Reshaping a nanobody against a HicA family toxin

The target was a bacterial HicA family toxin from a type II toxin-antitoxin system: MRLPRDLRGADLQRALQRPGYRATRQRGSHVRATTMVNGKHHEVIPLHDPIKIGTMSSILKSVASHHEVSVQDLLDLLDL

The starting binder was a nanobody of 112 residues: EVQLVESGGGLVQAGGSLRLSCVASGIIIEGKWMAWYRQPPGNERDWVATILKTILSYADSVKGRFTVSRDNAKNTLYLQMNSLEPEDTATYYCWDRRRKIWGQGTLVTVSS

The two are predicted to dock like this:
Amino acid sequence: MRLPRDLRGADLQRALQRPGYRATRQRGSHVRATTMVNGKHHEVIPLHDPIKIGTMSSILKSVASHHEVSVQDLLDLLDL
Amino acid sequence: EVQLVESGGGLVQAGGSLRLSCVASGIIIEGKWMAWYRQPPGNERDWVATILKTILSYADSVKGRFTVSRDNAKNTLYLQMNSLEPEDTATYYCWDRRRKIWGQGTLVTVSS
């Protein structure tokens, strides 16, 4: 699995709008992005630059699991 | 053998609507990454819309006017096109992302 480099939290938040995530709360350097698509689900996205690879991987796996898609298909859809 | 067959194209006046169909055979499209592309005369194919599981995504030029959907019982992908403009004139193609298979296309002509 190939993860994008130099990704900022804001870029991930914007890309996650495609699977329906919208910012619903911000607390400090973190934003809660929530979707109602395929049921309610949220992720907390750190906005500091750059996102650590492990944190990005964990968020992507959670989003992919919620939508019942592979992580690779999600990455291709997000066009990161 | 996997085949995608588009239909529903035709001549329509600006402001009109059409629904395109893409019937799949040889695969089950439920849950799969499917897309619509279009190729205007003399131009390259442009992405129009994507459906993957519950995720729907659209090109900016068609947001609010086009809707992609799928009927799993009929193994058919649809593109509902409303408020058509002459710039929507193109051959529309159904595409299976994983197998990289195209249909033969269906022509939509929008007259002013």

Residues are numbered sequentially along each chain, without antibody numbering conventions. The site on the toxin combined a hydrophobic patch (Pro19, Val69 and Leu77) with the polar His67 and Asn38 and the acidic Glu68, Asp73 and Asp76. All structures and binding effects described here were computed, and none has been tested by experiment.

In the starting model, Trp33 of the nanobody's CDR1 lay against the toxin's Asp73, Asp76 and Leu77. From CDR2, Leu52 touched Val69, Lys53 lay along Glu68 and Val69, Thr54 met Asn38 and hydrogen-bonded to His67, and Ile55 rested on Pro19, His67 and Leu77. Arg97 of CDR3 formed a salt bridge with Asp76. Each variant was built from, and compared with, the best design so far, called the incumbent.

The first variant, I55P, was predicted to bind more weakly than the starting design. It gave no reliable model of the complex. Proline restricts the backbone and reaches less far than isoleucine, so it may have been unable to cover the toxin's Pro19, His67 and Leu77.

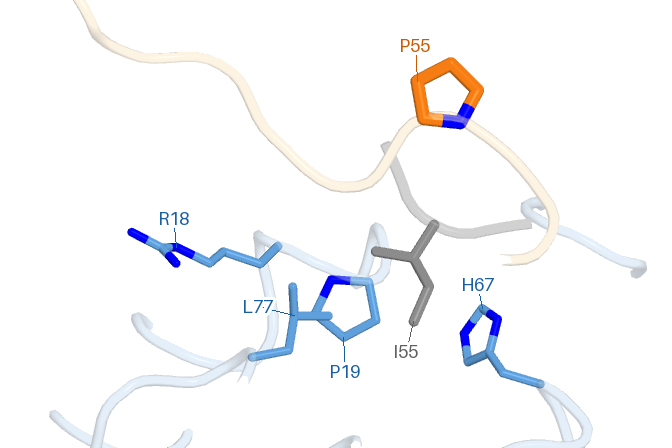
I55P laid onto the earlier design's pose near target Arg18, Pro19, His67 and Leu77, with the old side chain gray, the new one orange and target residues blue. The close-ups each come from a single predicted structure, whose polar contacts are dashed; some don't hold up in repeat predictions, and the text doesn't count them.

With W33V/I55Y, predicted affinity decreased. The variant shrank the side chain facing the toxin's Asp73, Asp76 and Leu77 and put a bulky, polar-tipped ring on the patch around Pro19. Its placement was uncertain, and neither mutation could be blamed individually.

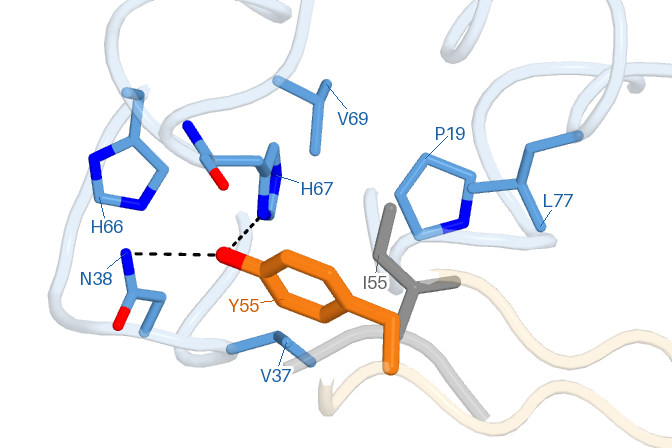
I55Y with target Pro19, His67, Val69 and Leu77 among the surrounding residues.

K53H was disfavored by the calculation. Lysine had offered a flexible chain to the toxin's Val69 and a positive charge near Glu68. Histidine is shorter and mostly neutral, which plausibly suited this spot less well, although no dependable pose emerged to show it.

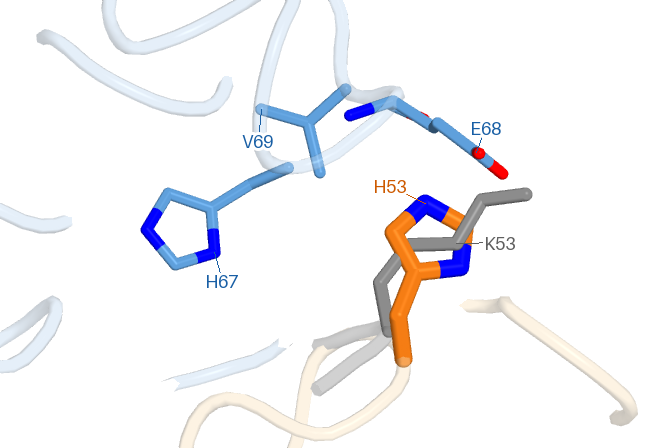
K53H laid onto the earlier design's pose beside target His67, Glu68 and Val69.

The double mutation T54Q/R97N scored below the incumbent. It replaced both the threonine bonded to the toxin's His67 and the arginine paired with Asp76. Asparagine cannot form a salt bridge, but with two changes and no trustworthy model, the cause remained open.

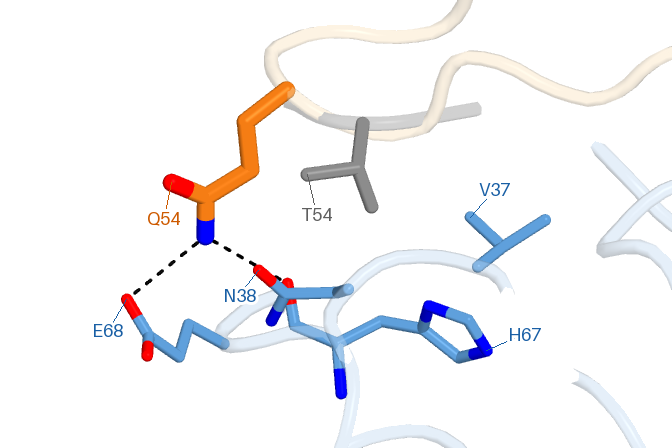
T54Q near target Val37, Asn38, His67 and Glu68.

K53R/R97F was inferior by the score. Arginine preserved the charge near the toxin's Glu68, whereas phenylalanine put a nonpolar ring in place of Asp76's charged partner. The latter looked the poorer chemical match, but the complex could not be modeled with confidence and the effects were not separated.

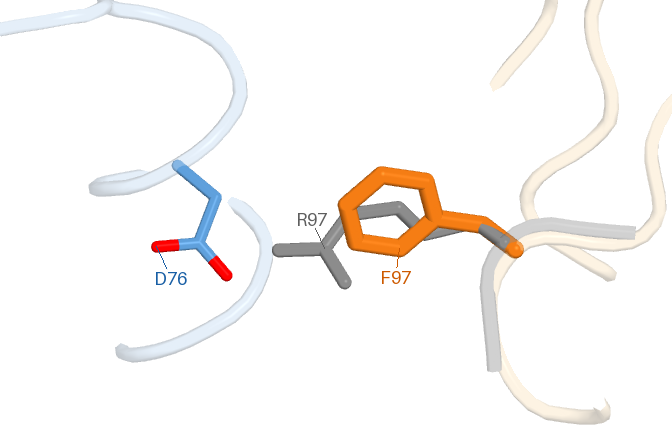
R97F laid onto the earlier design's pose next to target Asp76.

For S57A/R97K, predicted affinity increased. In CDR2, Ser57 had only grazed the toxin's Arg18, while Ala57 packed against it. Lys97 kept the salt bridge to Asp76 and also lay against that residue. Closer packing at either position could have helped, and both mutations were carried forward in the new incumbent.

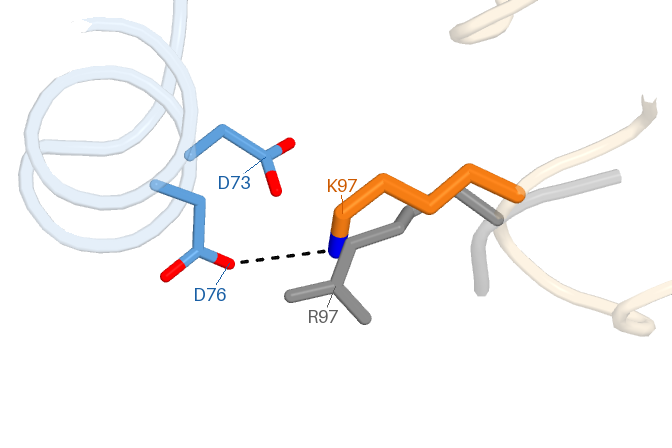
R97K with target Asp73 and Asp76.

T50N/I55F was predicted to bind much more weakly. Thr50 of CDR2 and Ile55 had both touched the toxin's Leu77, and their replacements left the docking unresolved. A polar amide may have suited the leucine poorly, or an aromatic ring may have been too large for the space beside it.

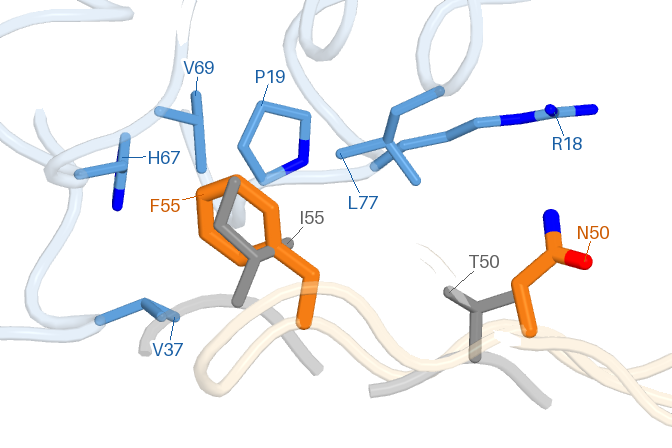
I55F and T50N near target Arg18, Pro19, His67, Val69 and Leu77.

The calculation strongly disfavored K53S/A57G. In the incumbent, Lys53 formed a salt bridge with the toxin's Glu68 and touched Val69, and Ala57 rested on Arg18. Both mutations stripped away side-chain atoms used in those contacts, and no convincing pose was found.

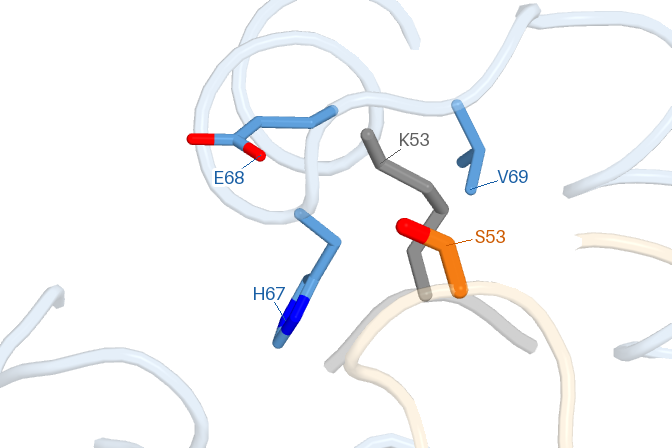
K53S beside target His67, Glu68 and Val69.

K53P also scored far below the incumbent, again without a credible complex. Proline has neither lysine's reach toward the toxin's Glu68 and Val69 nor its charge. It also lacks a backbone NH and may have distorted CDR2.

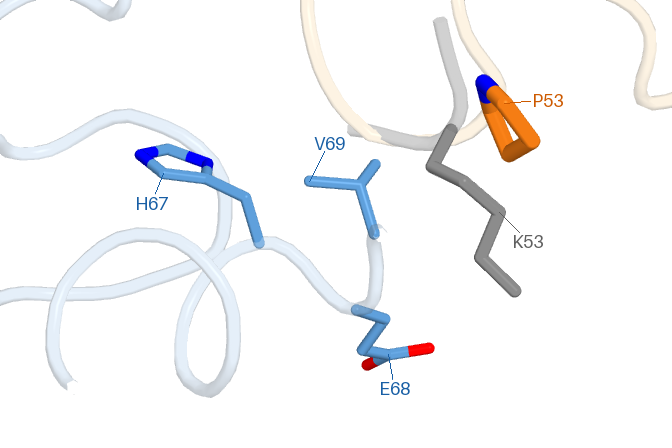
K53P beside target His67, Glu68 and Val69.

W33P was predicted to bind much more tightly and became the incumbent. Pro33 retained contact with the toxin's Asp73 and Asp76 but gave up Leu77. The binder's Leu52 now reached both Leu77 and Asp73, and its Lys32 formed a salt bridge with Asp73. These changes came at the expense of Thr54's packing on Asn38 and Lys97's salt bridge to Asp76. Removing the large indole may have let neighboring side chains settle onto the target helix, with proline perhaps steadying CDR1.

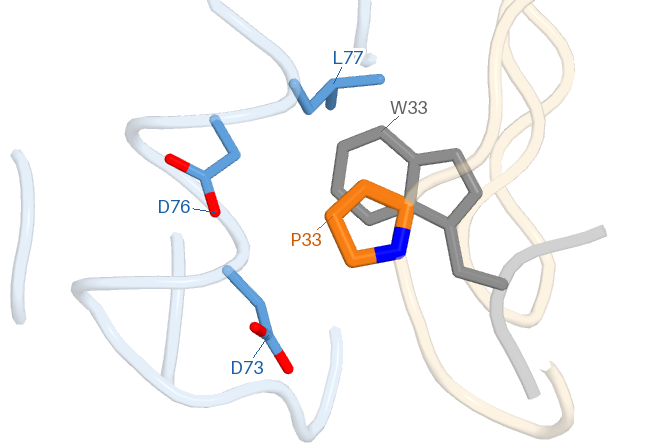
W33P with target Asp73, Asp76 and Leu77.

With I55L, predicted affinity decreased sharply. Leu55 touched the toxin's Val37 and His67, leaving Pro19 and Leu77. The binder also lost the Lys32 salt bridge to Asp73, along with Lys53's salt bridge to Glu68 and its contact with Val69, although framework Asp60 gained a salt bridge to Arg22. In this background, moving a single branch of the side chain appeared to shift the interface.

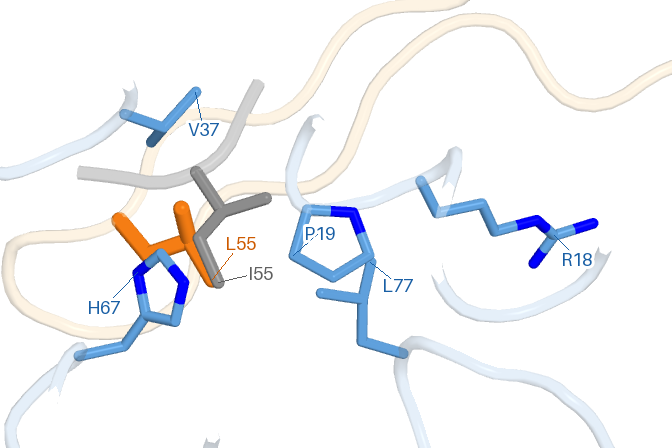
I55L among target Arg18, Pro19, Val37, His67 and Leu77.

R98H, in CDR3, was inferior by the score. Arg98 had packed against the toxin's Gln72 and formed salt bridges with Asp73 and Asp76, whereas histidine only brushed Asp76. This acidic stretch of helix apparently called for a long, positively charged side chain.

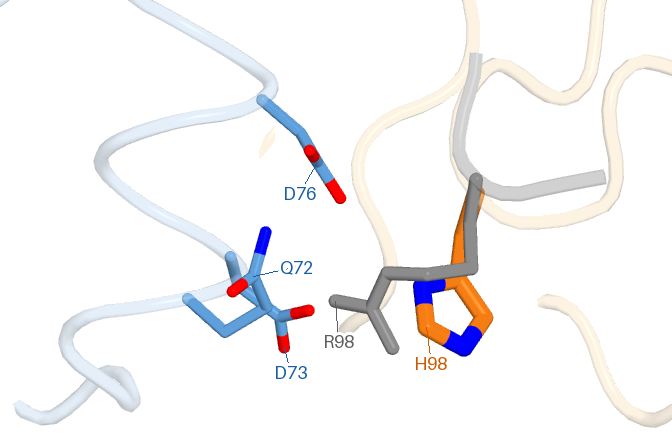
R98H facing target Gln72, Asp73 and Asp76.

K53H, tried again in the current background, was predicted to bind more weakly. His53 still touched the toxin's Val69 but lacked lysine's salt bridge to Glu68 and its hydrogen bond to that residue's backbone. The binder's Lys32 also parted from Asp73. The result suggested that contact with Val69 was only part of what lysine provided.

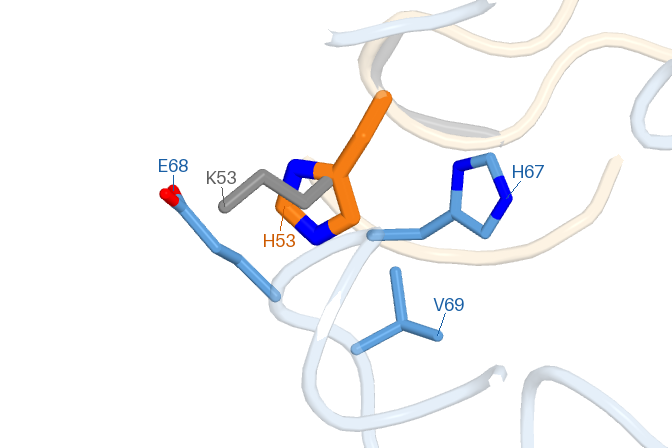
K53H with target His67, Glu68 and Val69.

M34L, in CDR1, scored above the incumbent and was retained. Neither methionine nor leucine made lasting contact with the toxin, and the salt bridge from the binder's Lys32 to Asp73 disappeared. The contacts did not explain the gain, which might have reflected packing within the nanobody.

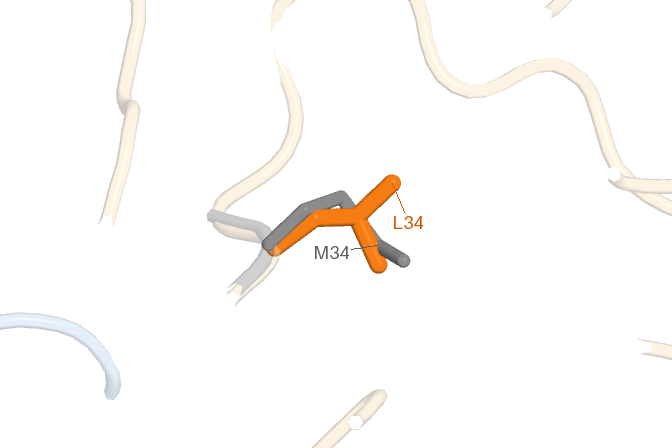
M34L, with no target residue close enough to be drawn.

P33A/I55L was disfavored by the calculation. Ala33 touched the toxin's Asp76 but no longer Asp73, while Leu55 this time kept isoleucine's contacts with Pro19, His67 and Leu77. The binder's Lys53 lost its hold on Glu68 entirely, including the backbone hydrogen bond. A salt bridge from Asp60 to the toxin's Arg22, and new packing of Lys97 on Asp79 and Arg98 on Asp76, evidently did not compensate. The loss could not be assigned to either mutation alone.

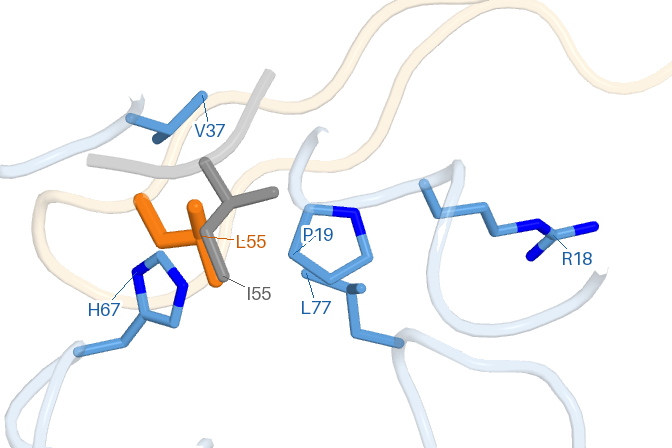
I55L, from the P33A/I55L variant, near target Arg18, Pro19, Val37, His67 and Leu77.

T50S/I55L was predicted to bind more tightly, and both mutations were kept. Ser50 still touched the toxin's Leu77, and Leu55 covered Pro19, His67 and Leu77. The binder's framework Tyr37 gained a hydrogen bond to Arg18, and Thr54 formed hydrogen bonds with Asn38, including a backbone bond. Lys53 lost its packing and salt bridge with Glu68 but preserved the backbone hydrogen bond. The smaller serine may have made room for leucine, but T50S was never tested alone, and M34L had also been added since I55L was tried by itself.

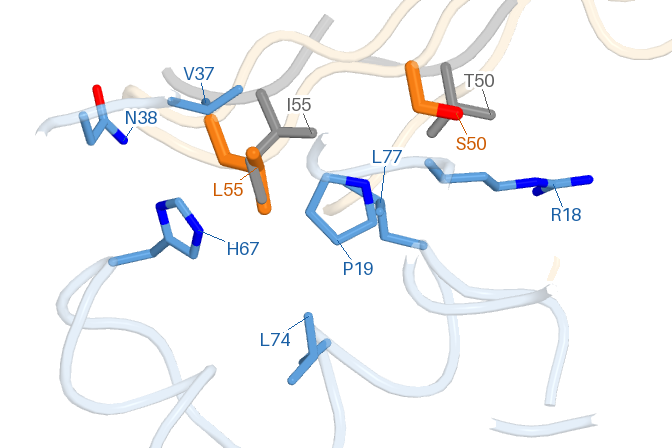
I55L and T50S with target Arg18, Pro19, Asn38, His67 and Leu77 among their neighbors.

This variant was the best design overall. It carried W33P/M34L/T50S/I55L/S57A/R97K, scored far above the starting nanobody and had a confidently modeled interface.

Its sequence was: EVQLVESGGGLVQAGGSLRLSCVASGIIIEGKPLAWYRQPPGNERDWVASILKTLLAYADSVKGRFTVSRDNAKNTLYLQMNSLEPEDTATYYCWDKRRKIWGQGTLVTVSS

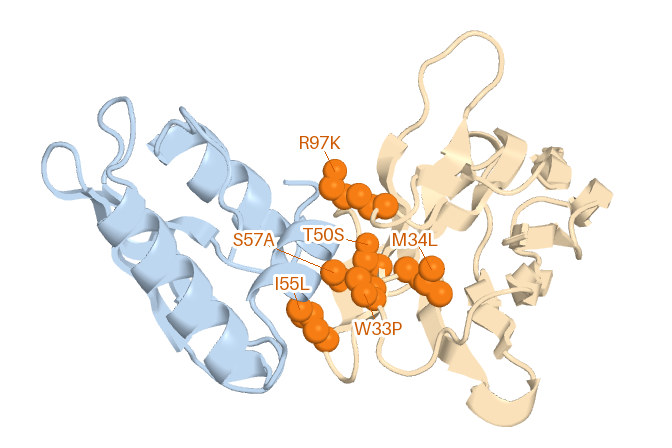
The whole final complex, with the target pale blue, the binder pale orange and the side chains that differ from the start shown as orange spheres.

Taken together, the predictions favored aliphatic cover for the toxin's hydrophobic patch. The binder's Leu52 lay on Val69 and Leu77, and position 55 lay on Pro19, His67 and Leu77. Isoleucine served at 55, and leucine was favored only in the variant with serine at 50. Variants with proline or an aromatic ring at 55 were disfavored. At binder position 33, facing Asp73 and Asp76, proline was strongly preferred to tryptophan.

The toxin's acidic residues were best met by long, positive side chains. In the final model, the binder's Arg98 paired with Asp73 and Asp76, while Lys97 paired with Asp79 and packed on Asp76 and Leu80. Every variant that removed either charge scored lower. Lysine was also preferred at binder position 53, where it touched Val69 and bonded to the backbone of Glu68, although its salt bridge proved dispensable.

Around this core, the binder's Thr54 hydrogen-bonded to Asn38, its Tyr37, Trp47 and Ala57 met Arg18, and its Asp60 paired with Arg22, though the like charge of binder Lys63 remained nearby. The predictions favored keeping these partners, avoiding shorter or uncharged replacements at 53, 97 and 98, and judging even a conservative mutation in the context of its neighbors.